# Designing a minibinder against a YdhG-like protein

The target is a YdhG-like domain-containing protein from Bacillota, and the sequence used here may be just one domain of it.

Target sequence: MAFASIDDYINSLDENRKSCIYEFVAFMKTEFPKITPKICFAMPMWWVGVKMYDGYVGISAAKKHYSIHLHSEDYLSNLKNVLPKCNFGKRCINIEYGDEQTVSVVKQFVKDYFNSIL

The site spans loops, strands and a little helix, and offers a mix of aromatic, aliphatic and polar side chains. The design facing it is a minibinder of 69 residues.

Starting binder sequence: GYDVMFEEDKKGNYMVILYDAETGELVLVKDADYPNEDYEFTVPKEEVKGMSEEEIKEYALKKGKELIQ

Modelled complex:
Amino acid sequence: MAFASIDDYINSLDENRKSCIYEFVAFMKTEFPKITPKICFAMPMWWVGVKMYDGYVGISAAKKHYSIHLHSEDYLSNLKNVLPKCNFGKRCINIEYGDEQTVSVVKQFVKDYFNSIL
Amino acid sequence: GYDVMFEEDKKGNYMVILYDAETGELVLVKDADYPNEDYEFTVPKEEVKGMSEEEIKEYALKKGKELIQ
């Protein structure tokens, strides 16, 4: 396992990346206080159930961007329609550090996604 | 070095993520079944049929290293 805890993950990051990741973790704690995050796939993750297809949200830090991961191609497709200039993987959206407008939109989609499957 | 984490999807195929074991950073790969670079790739269940979890991990790690951009 790459990290033992969410705190260890955050503390492994430089200050710029740390603030973005910490802020998202705080957002998730405020919105979904009954879901305790854990390190899975080498990143902080919030799981709805036991299997990945039950639903999850994750966040991972890279050098030039961070990624918000959602187990819903439909929600990511809808995000792509709203944020067409962003870079997407199959189950993630990449967000430039400091892009507060993009993360604000993504946070709303994460809320809607989790509320739809909890 | 590199390491992998994997989980079965609904069809029994493996969703795999490759990461740098020293930094914990996810590694971009180019899977043939997806048009863009991504942080995941798929290992079809047929390619690992009969393997133990340890063998699947070794196979997925080797495959992931081949997909690094």

All structures and outcomes here are computed rather than measured, so real binding may differ. Each mutant makes one edit to the current lead, the best binder so far, and that edit is carried forward only if the mutant comes out ahead.

## 1. E to D at position 8

Binder E8, in the first strand, only grazes target M52 and Y53. What happens when it is shortened to aspartate?

Prediction: The mutant comes out behind the starting design. D8 still brushes target Y53, but the binder shifts: its E7 and M15 leave target F41, and its Y19 trades target A42 for F41. This rearrangement may cost more than the new contacts with target M52 and Y53 return.

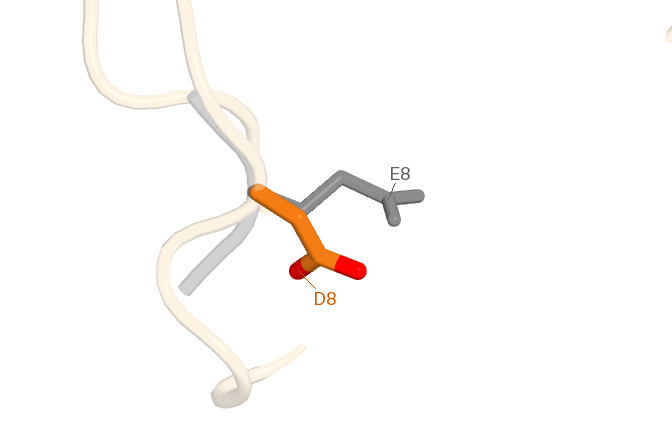
E to D at position 8, with the old side chain gray and the new one orange; target residues, blue in close-ups, are too distant to appear here. Here and below, any dashes link polar atoms that lie close in one sampled model; the discussion ignores those that don't recur across predictions.

## 2. E to P at position 37

Binder E37 lies in a loop and has no steady contact with the target. How does proline fare there?

Prediction: The edit is computed to be strongly unfavorable, and the binder can no longer be placed reliably. Lost side-chain contacts cannot explain this. Proline restricts the backbone and may distort the loop carrying binder Y34, D38, Y39 and E40, which all touch the target.

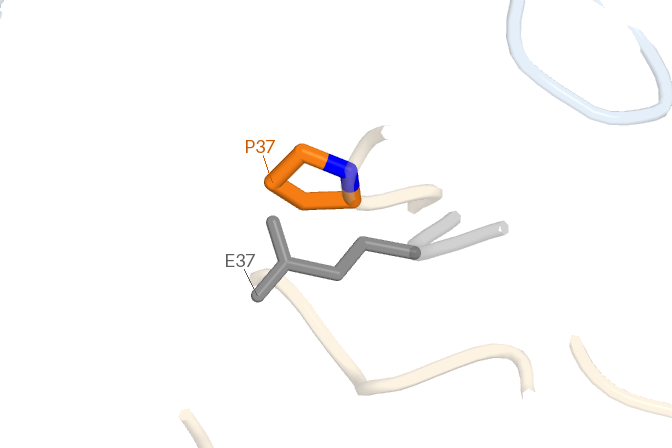
E to P at position 37, with no target residue near enough to draw.

## 3. D to K at position 9

Binder D9, in the first strand, lightly touches target M52 and Y53. What does reversing its charge with lysine do?

Prediction: This mutant falls far behind, with no dependable arrangement on the target. Such light contacts say little about why, though a long, positive side chain may be poorly suited to the vicinity of target K51.

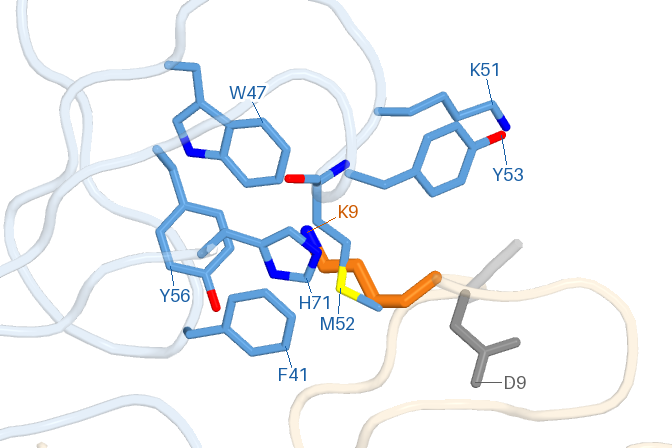
D to K at position 9, with target residues including K51, M52 and Y53.

## 4. G to V at position 24

Binder G24 sits in a loop, just reaching target F3 and A42. What comes of giving it a valine side chain?

Prediction: The result is highly unfavorable, and the modelled complex becomes uncertain. Glycine allows backbone angles that branched valine resists, so the loop may need that freedom, or may simply lack room.

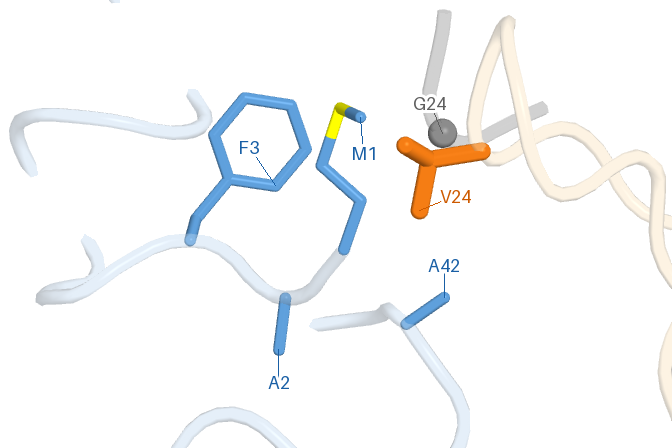
G to V at position 24, with target M1, A2, F3 and A42.

## 5. E to Q at position 40

Binder loop residue E40 rests against target K90 and R91 and forms a salt bridge with R91. How does neutral glutamine compare?

Prediction: It comes out far behind, and the binder has no well-defined placement. Since glutamine is about the size of glutamate, the likely loss is the negative charge facing these positive target residues.

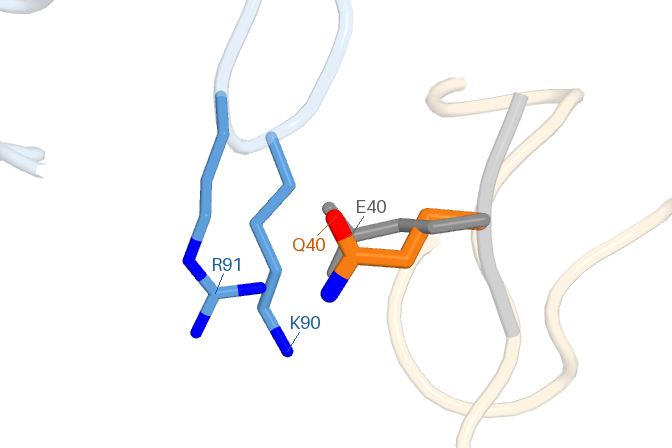
E to Q at position 40, with target K90 and R91.

## 6. L to A at position 26

Binder L26, in a loop, lies against target S60. What if it is trimmed to alanine?

Prediction: The computed effect is very unfavorable, leaving the binder's position in doubt. Leucine probably fills space at the interface that alanine's methyl group cannot reach.

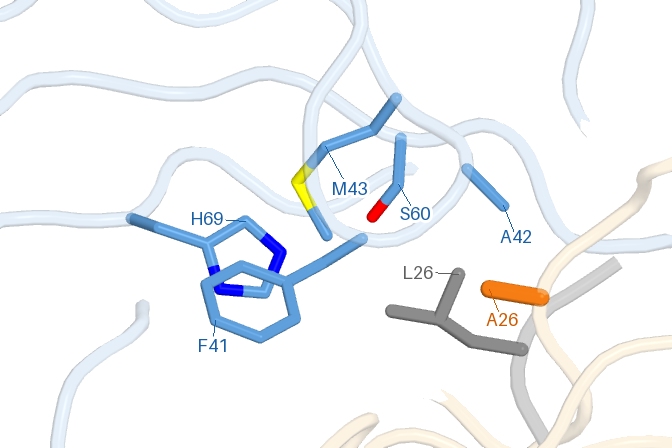
L to A at position 26, with target F41, A42, M43, S60 and H69.

## 7. K to L at position 10

Binder K10 reaches from a loop to Y53 in a target helix. How does leucine do beside that ring?

Prediction: The mutant lands far behind the current lead and yields no trustworthy complex. Lysine can lay its long, flexible chain along a ring while keeping its charge in water, a combination that leucine may be unable to replace.

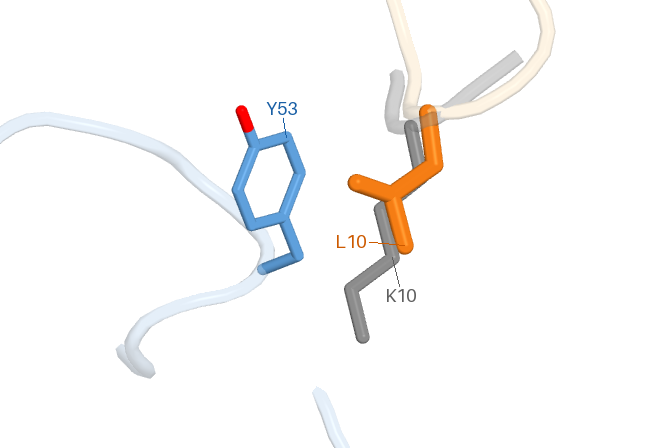
K to L at position 10, with target Y53.

## 8. E to D at position 40

Binder E40 contacts target K90 and pairs with the charge of target R91. What is the effect of aspartate, a shorter acid?

Prediction: This edit is strongly unfavorable, and no reliable placement emerges. Charge alone seems insufficient. Taken with the glutamine mutant, the result suggests that the position needs both the negative charge and the reach of glutamate.

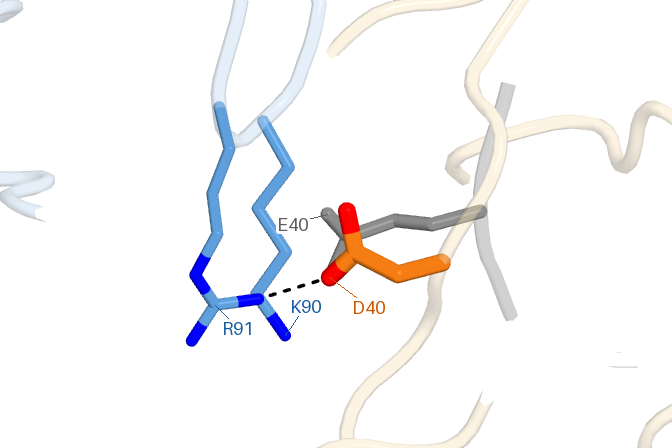
E to D at position 40, with target K90 and R91.

## 9. Y to L at position 19

Binder Y19, in the second strand, sits against target A42. What follows when leucine replaces the ring?

Prediction: Leucine comes out well behind, by a large margin, and how the binder sits becomes unclear. The longer, flatter tyrosine may cover this target loop in a way that a branched side chain cannot.

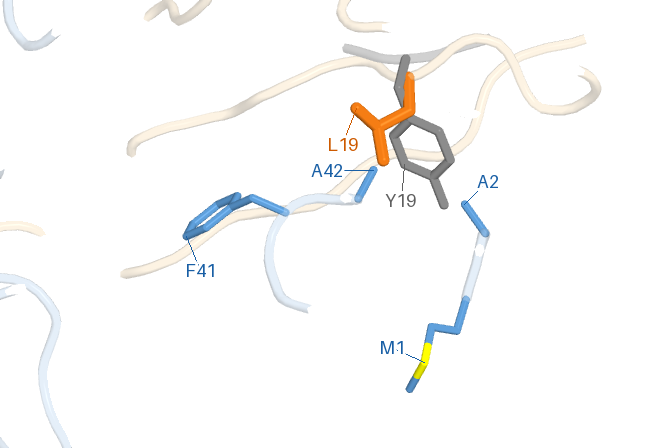
Y to L at position 19, with target M1, A2, F41 and A42.

## 10. Y to L at position 39

Binder loop residue Y39 makes a hydrogen bond to target H65. How does leucine perform in its place?

Prediction: The change is computed to be highly unfavorable, with no settled fit to the target. Leucine cannot make that hydrogen bond, but it also lacks the ring, so either loss could be responsible.

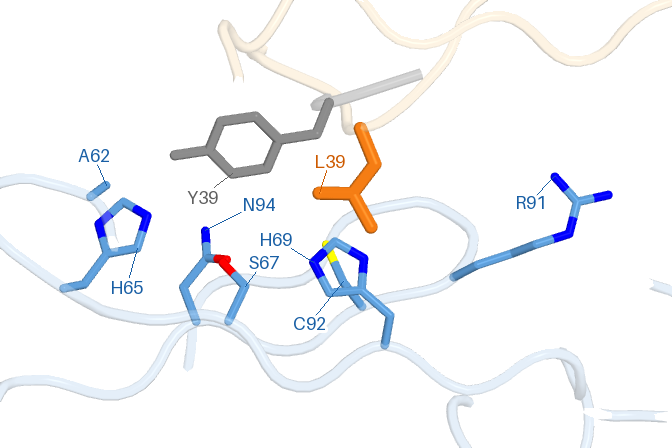
Y to L at position 39, with target residues including H65, S67, H69 and R91.

## 11. K to T at position 10

Binder K10 leans on target Y53. What does small, polar threonine do here?

Prediction: This mutant trails far behind and cannot be positioned with confidence, so the starting design remains the current lead. Both a hydrophobic and a polar replacement fare badly, which points to lysine's length, its charge or both.

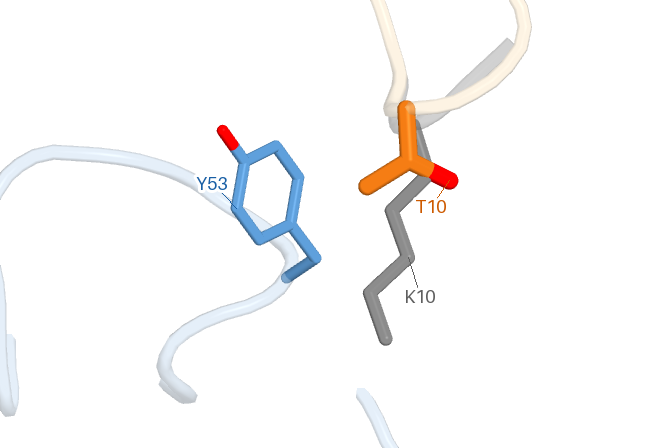
K to T at position 10, with target Y53.

## 12. E to M at position 7

Binder E7, in the first strand, lies against target F41 and M52. What changes with methionine?

Prediction: The mutant comes out ahead and becomes the current lead. M7 keeps those contacts and also reaches target W47, while binder Y34 gains a hydrogen bond to the backbone of target F88. A flexible, nonpolar side chain probably suits this hydrophobic patch better than a carboxylate, which is costly to remove from water.

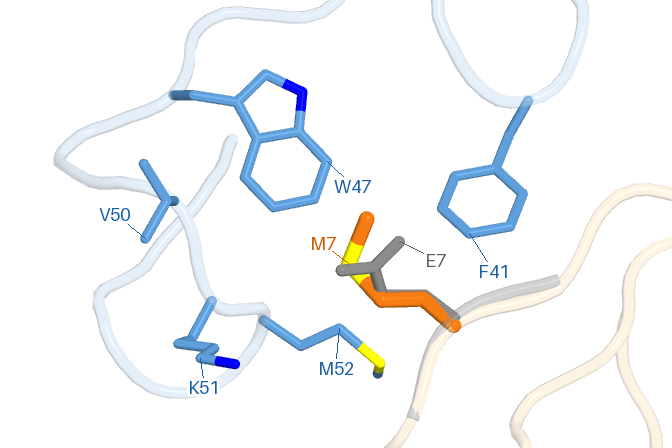
E to M at position 7, with target F41, W47, V50, K51 and M52.

## 13. E to Q at position 37

In the current lead, binder loop residue E37 skims target F88. What happens when its acid becomes an amide?

Prediction: The edit is computed to be unfavorable and is dropped. Q37 touches target N87, hydrogen bonds to the backbone of target F88, and uses its own backbone to bond with target N94. However, binder Y34 loses its hydrogen bonds to the backbone of target F88 and G89, and binder M15 leaves target R91. The new contacts may be worth less than those displaced.

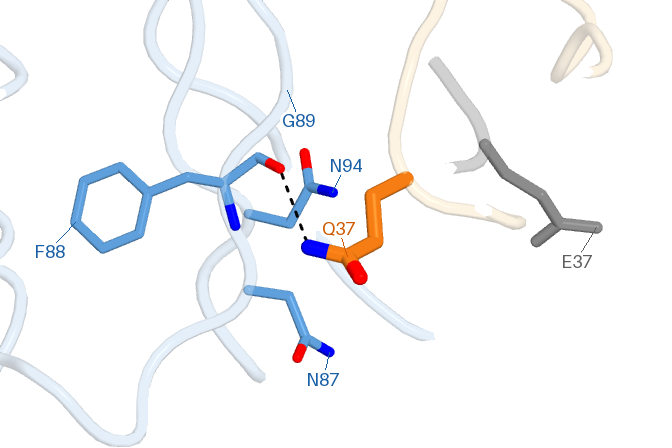
E to Q at position 37, with target N87, F88, G89 and N94.

## 14. M to Q at position 5

Binder M5, in the first strand, presses against target F41. How does glutamine, similar in length but polar, compare?

Prediction: Glutamine is favorable and joins M7 in the current lead. Q5 stays against target F41 and adds a hydrogen bond to its backbone. The gain likely comes from satisfying a polar backbone group without giving up the existing contact.

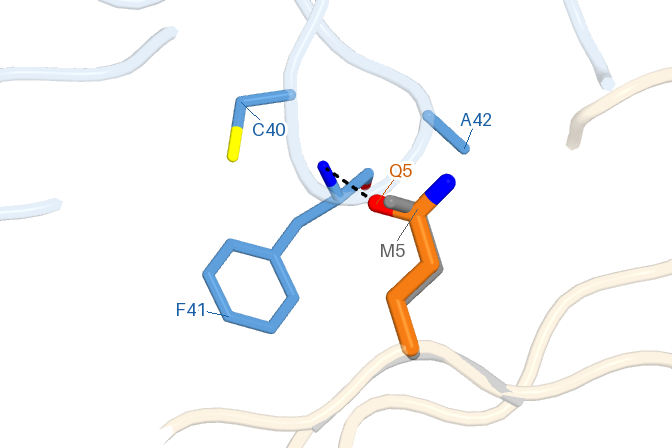
M to Q at position 5, with target C40, F41 and A42.

## 15. E to M at position 8

Binder E8 makes only glancing contact with target M52. What does methionine do at this strand position?

Prediction: The mutant comes out about level, and E8 stays. M8 gets no more than the same faint contact. Neighboring side chains in a strand point opposite ways, so position 8 probably faces away from the patch that binder M7 occupies.

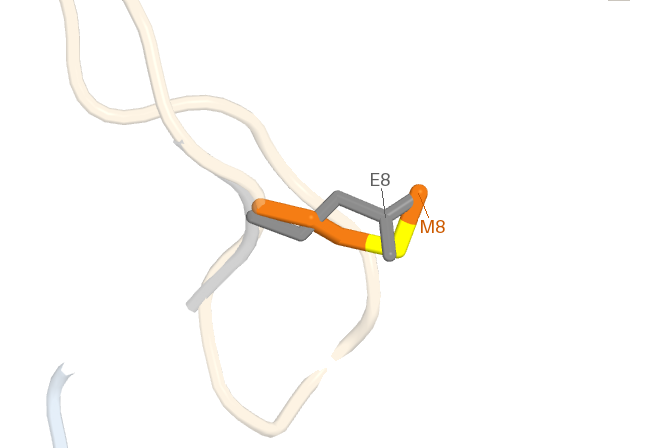
E to M at position 8, with no target residue close enough to show.

## 16. E to Q at position 40

Binder E40 still lies against target K90 and R91, with a salt bridge to the latter. How does glutamine fare now that the binder carries Q5 and M7?

Prediction: It comes out behind, so E40 is retained. This time the binder keeps a defined position: Q40 touches both target residues and hydrogen bonds to R91, and binder Y39 gains contact with target H69. The rest of the interface may now absorb the edit better, but a neutral hydrogen bond appears not to match the salt bridge.

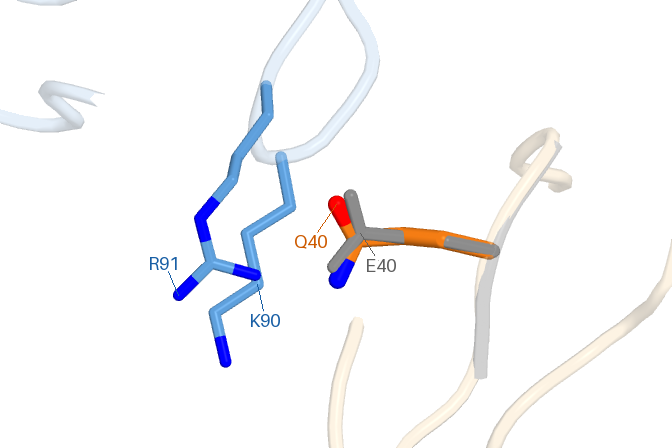
E to Q at position 40, shown beside target K90 and R91.

## 17. M to K at position 15

Binder M15, in the second strand, nestles against target F41, M52 and R91. What is the effect of lysine?

Prediction: There is essentially no change, and the current lead keeps M15. K15 holds on to target F41 and M52, loses R91 and hydrogen bonds to target Y56. Elsewhere, binder Q5 and A21 gain hydrogen bonds to the backbone of target A42 and M1, respectively. These gains may be offset by placing a positive charge near target R91.

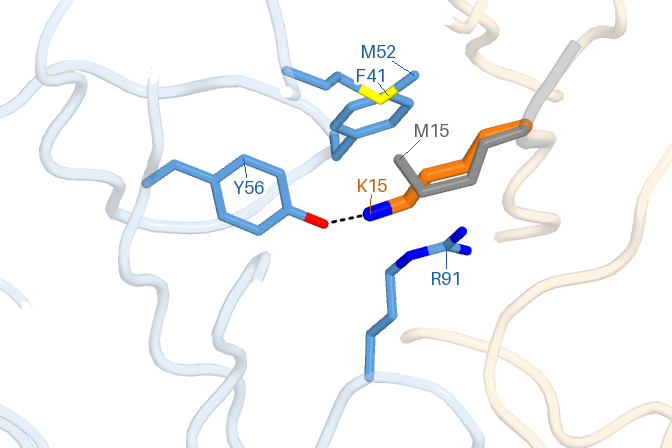
M to K at position 15, with target F41, M52, Y56 and R91.

## 18. N to D at position 13

Binder N13, in the second strand, has no lasting contact with the target. What if it takes on a negative charge as aspartate?

Prediction: The edit is computed to be roughly neutral and is not carried forward. D13 likewise finds no steady partner, and its similar shape probably leaves the strand undisturbed.

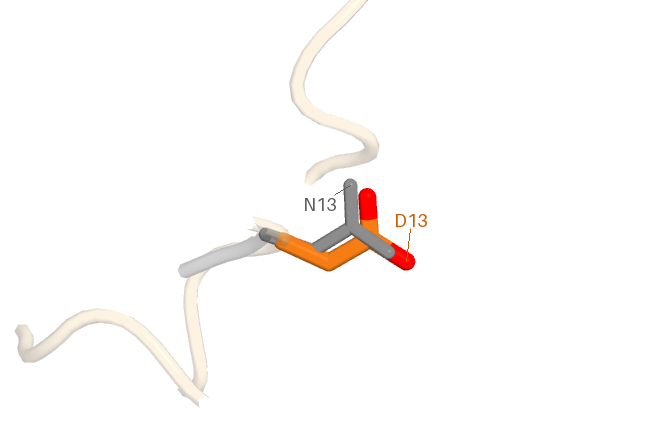
N to D at position 13, with no target residue within drawing range.

## 19. F to E at position 6

Binder F6, in the first strand, only brushes target F41. What does glutamate do in its place?

Prediction: The mutant comes out far behind, and F6 stays. E6 touches target F41 just as lightly, and binder D31 even gains a salt bridge with target K90, so the contacts do not explain the result. The phenylalanine may instead support the binder's own fold.

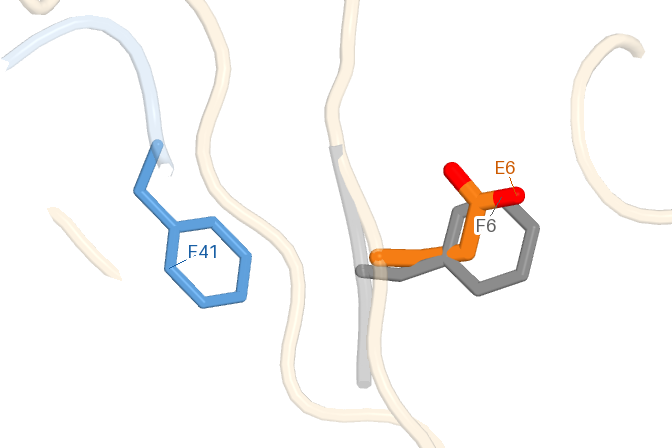
F to E at position 6, with target F41.

## The resulting design

The best design overall carries E to M at position 7 and M to Q at position 5. It comes out far ahead of the starting binder in the prediction, and its interface is modelled with confidence.

Final binder sequence: GYDVQFMEDKKGNYMVILYDAETGELVLVKDADYPNEDYEFTVPKEEVKGMSEEEIKEYALKKGKELIQ

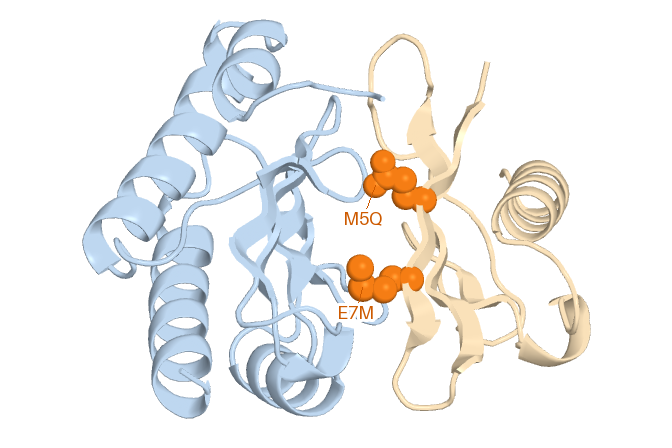
The whole final complex, with the target pale blue, the binder pale orange and the side chains that differ from the start as orange spheres.

## What does this target want from a binder?

The predictions favor nonpolar cover for target F41, W47 and M52, supplied from the binder's strands by M7, with M15 and I17 alongside. Methionine is preferred to glutamate at binder position 7, while position 15 also accepts lysine. At position 5, they favor a glutamine that both touches target F41 and bonds to its backbone.

On the polar side, they favor a full-length glutamate at binder position 40, facing target K90 and R91. Nearby, binder Y39 bonds to target H65, and binder Y34 and D38 hold the target backbone from F88 to K90. Long or bulky side chains are also preferred where binder K10 meets target Y53, binder Y19 meets target A2 and A42, and binder L26 meets target S60.

The predictions argue against shrinking those side chains, neutralizing or shortening binder E40, and adding contacts at the expense of binder Y34's hydrogen bonds. They also urge care where the binder hardly meets the target: although methionine at position 8 and aspartate at 13 are tolerated, aspartate at 8 is unfavorable, and glutamate at 6, lysine at 9, valine at 24 and proline at 37 are strongly so.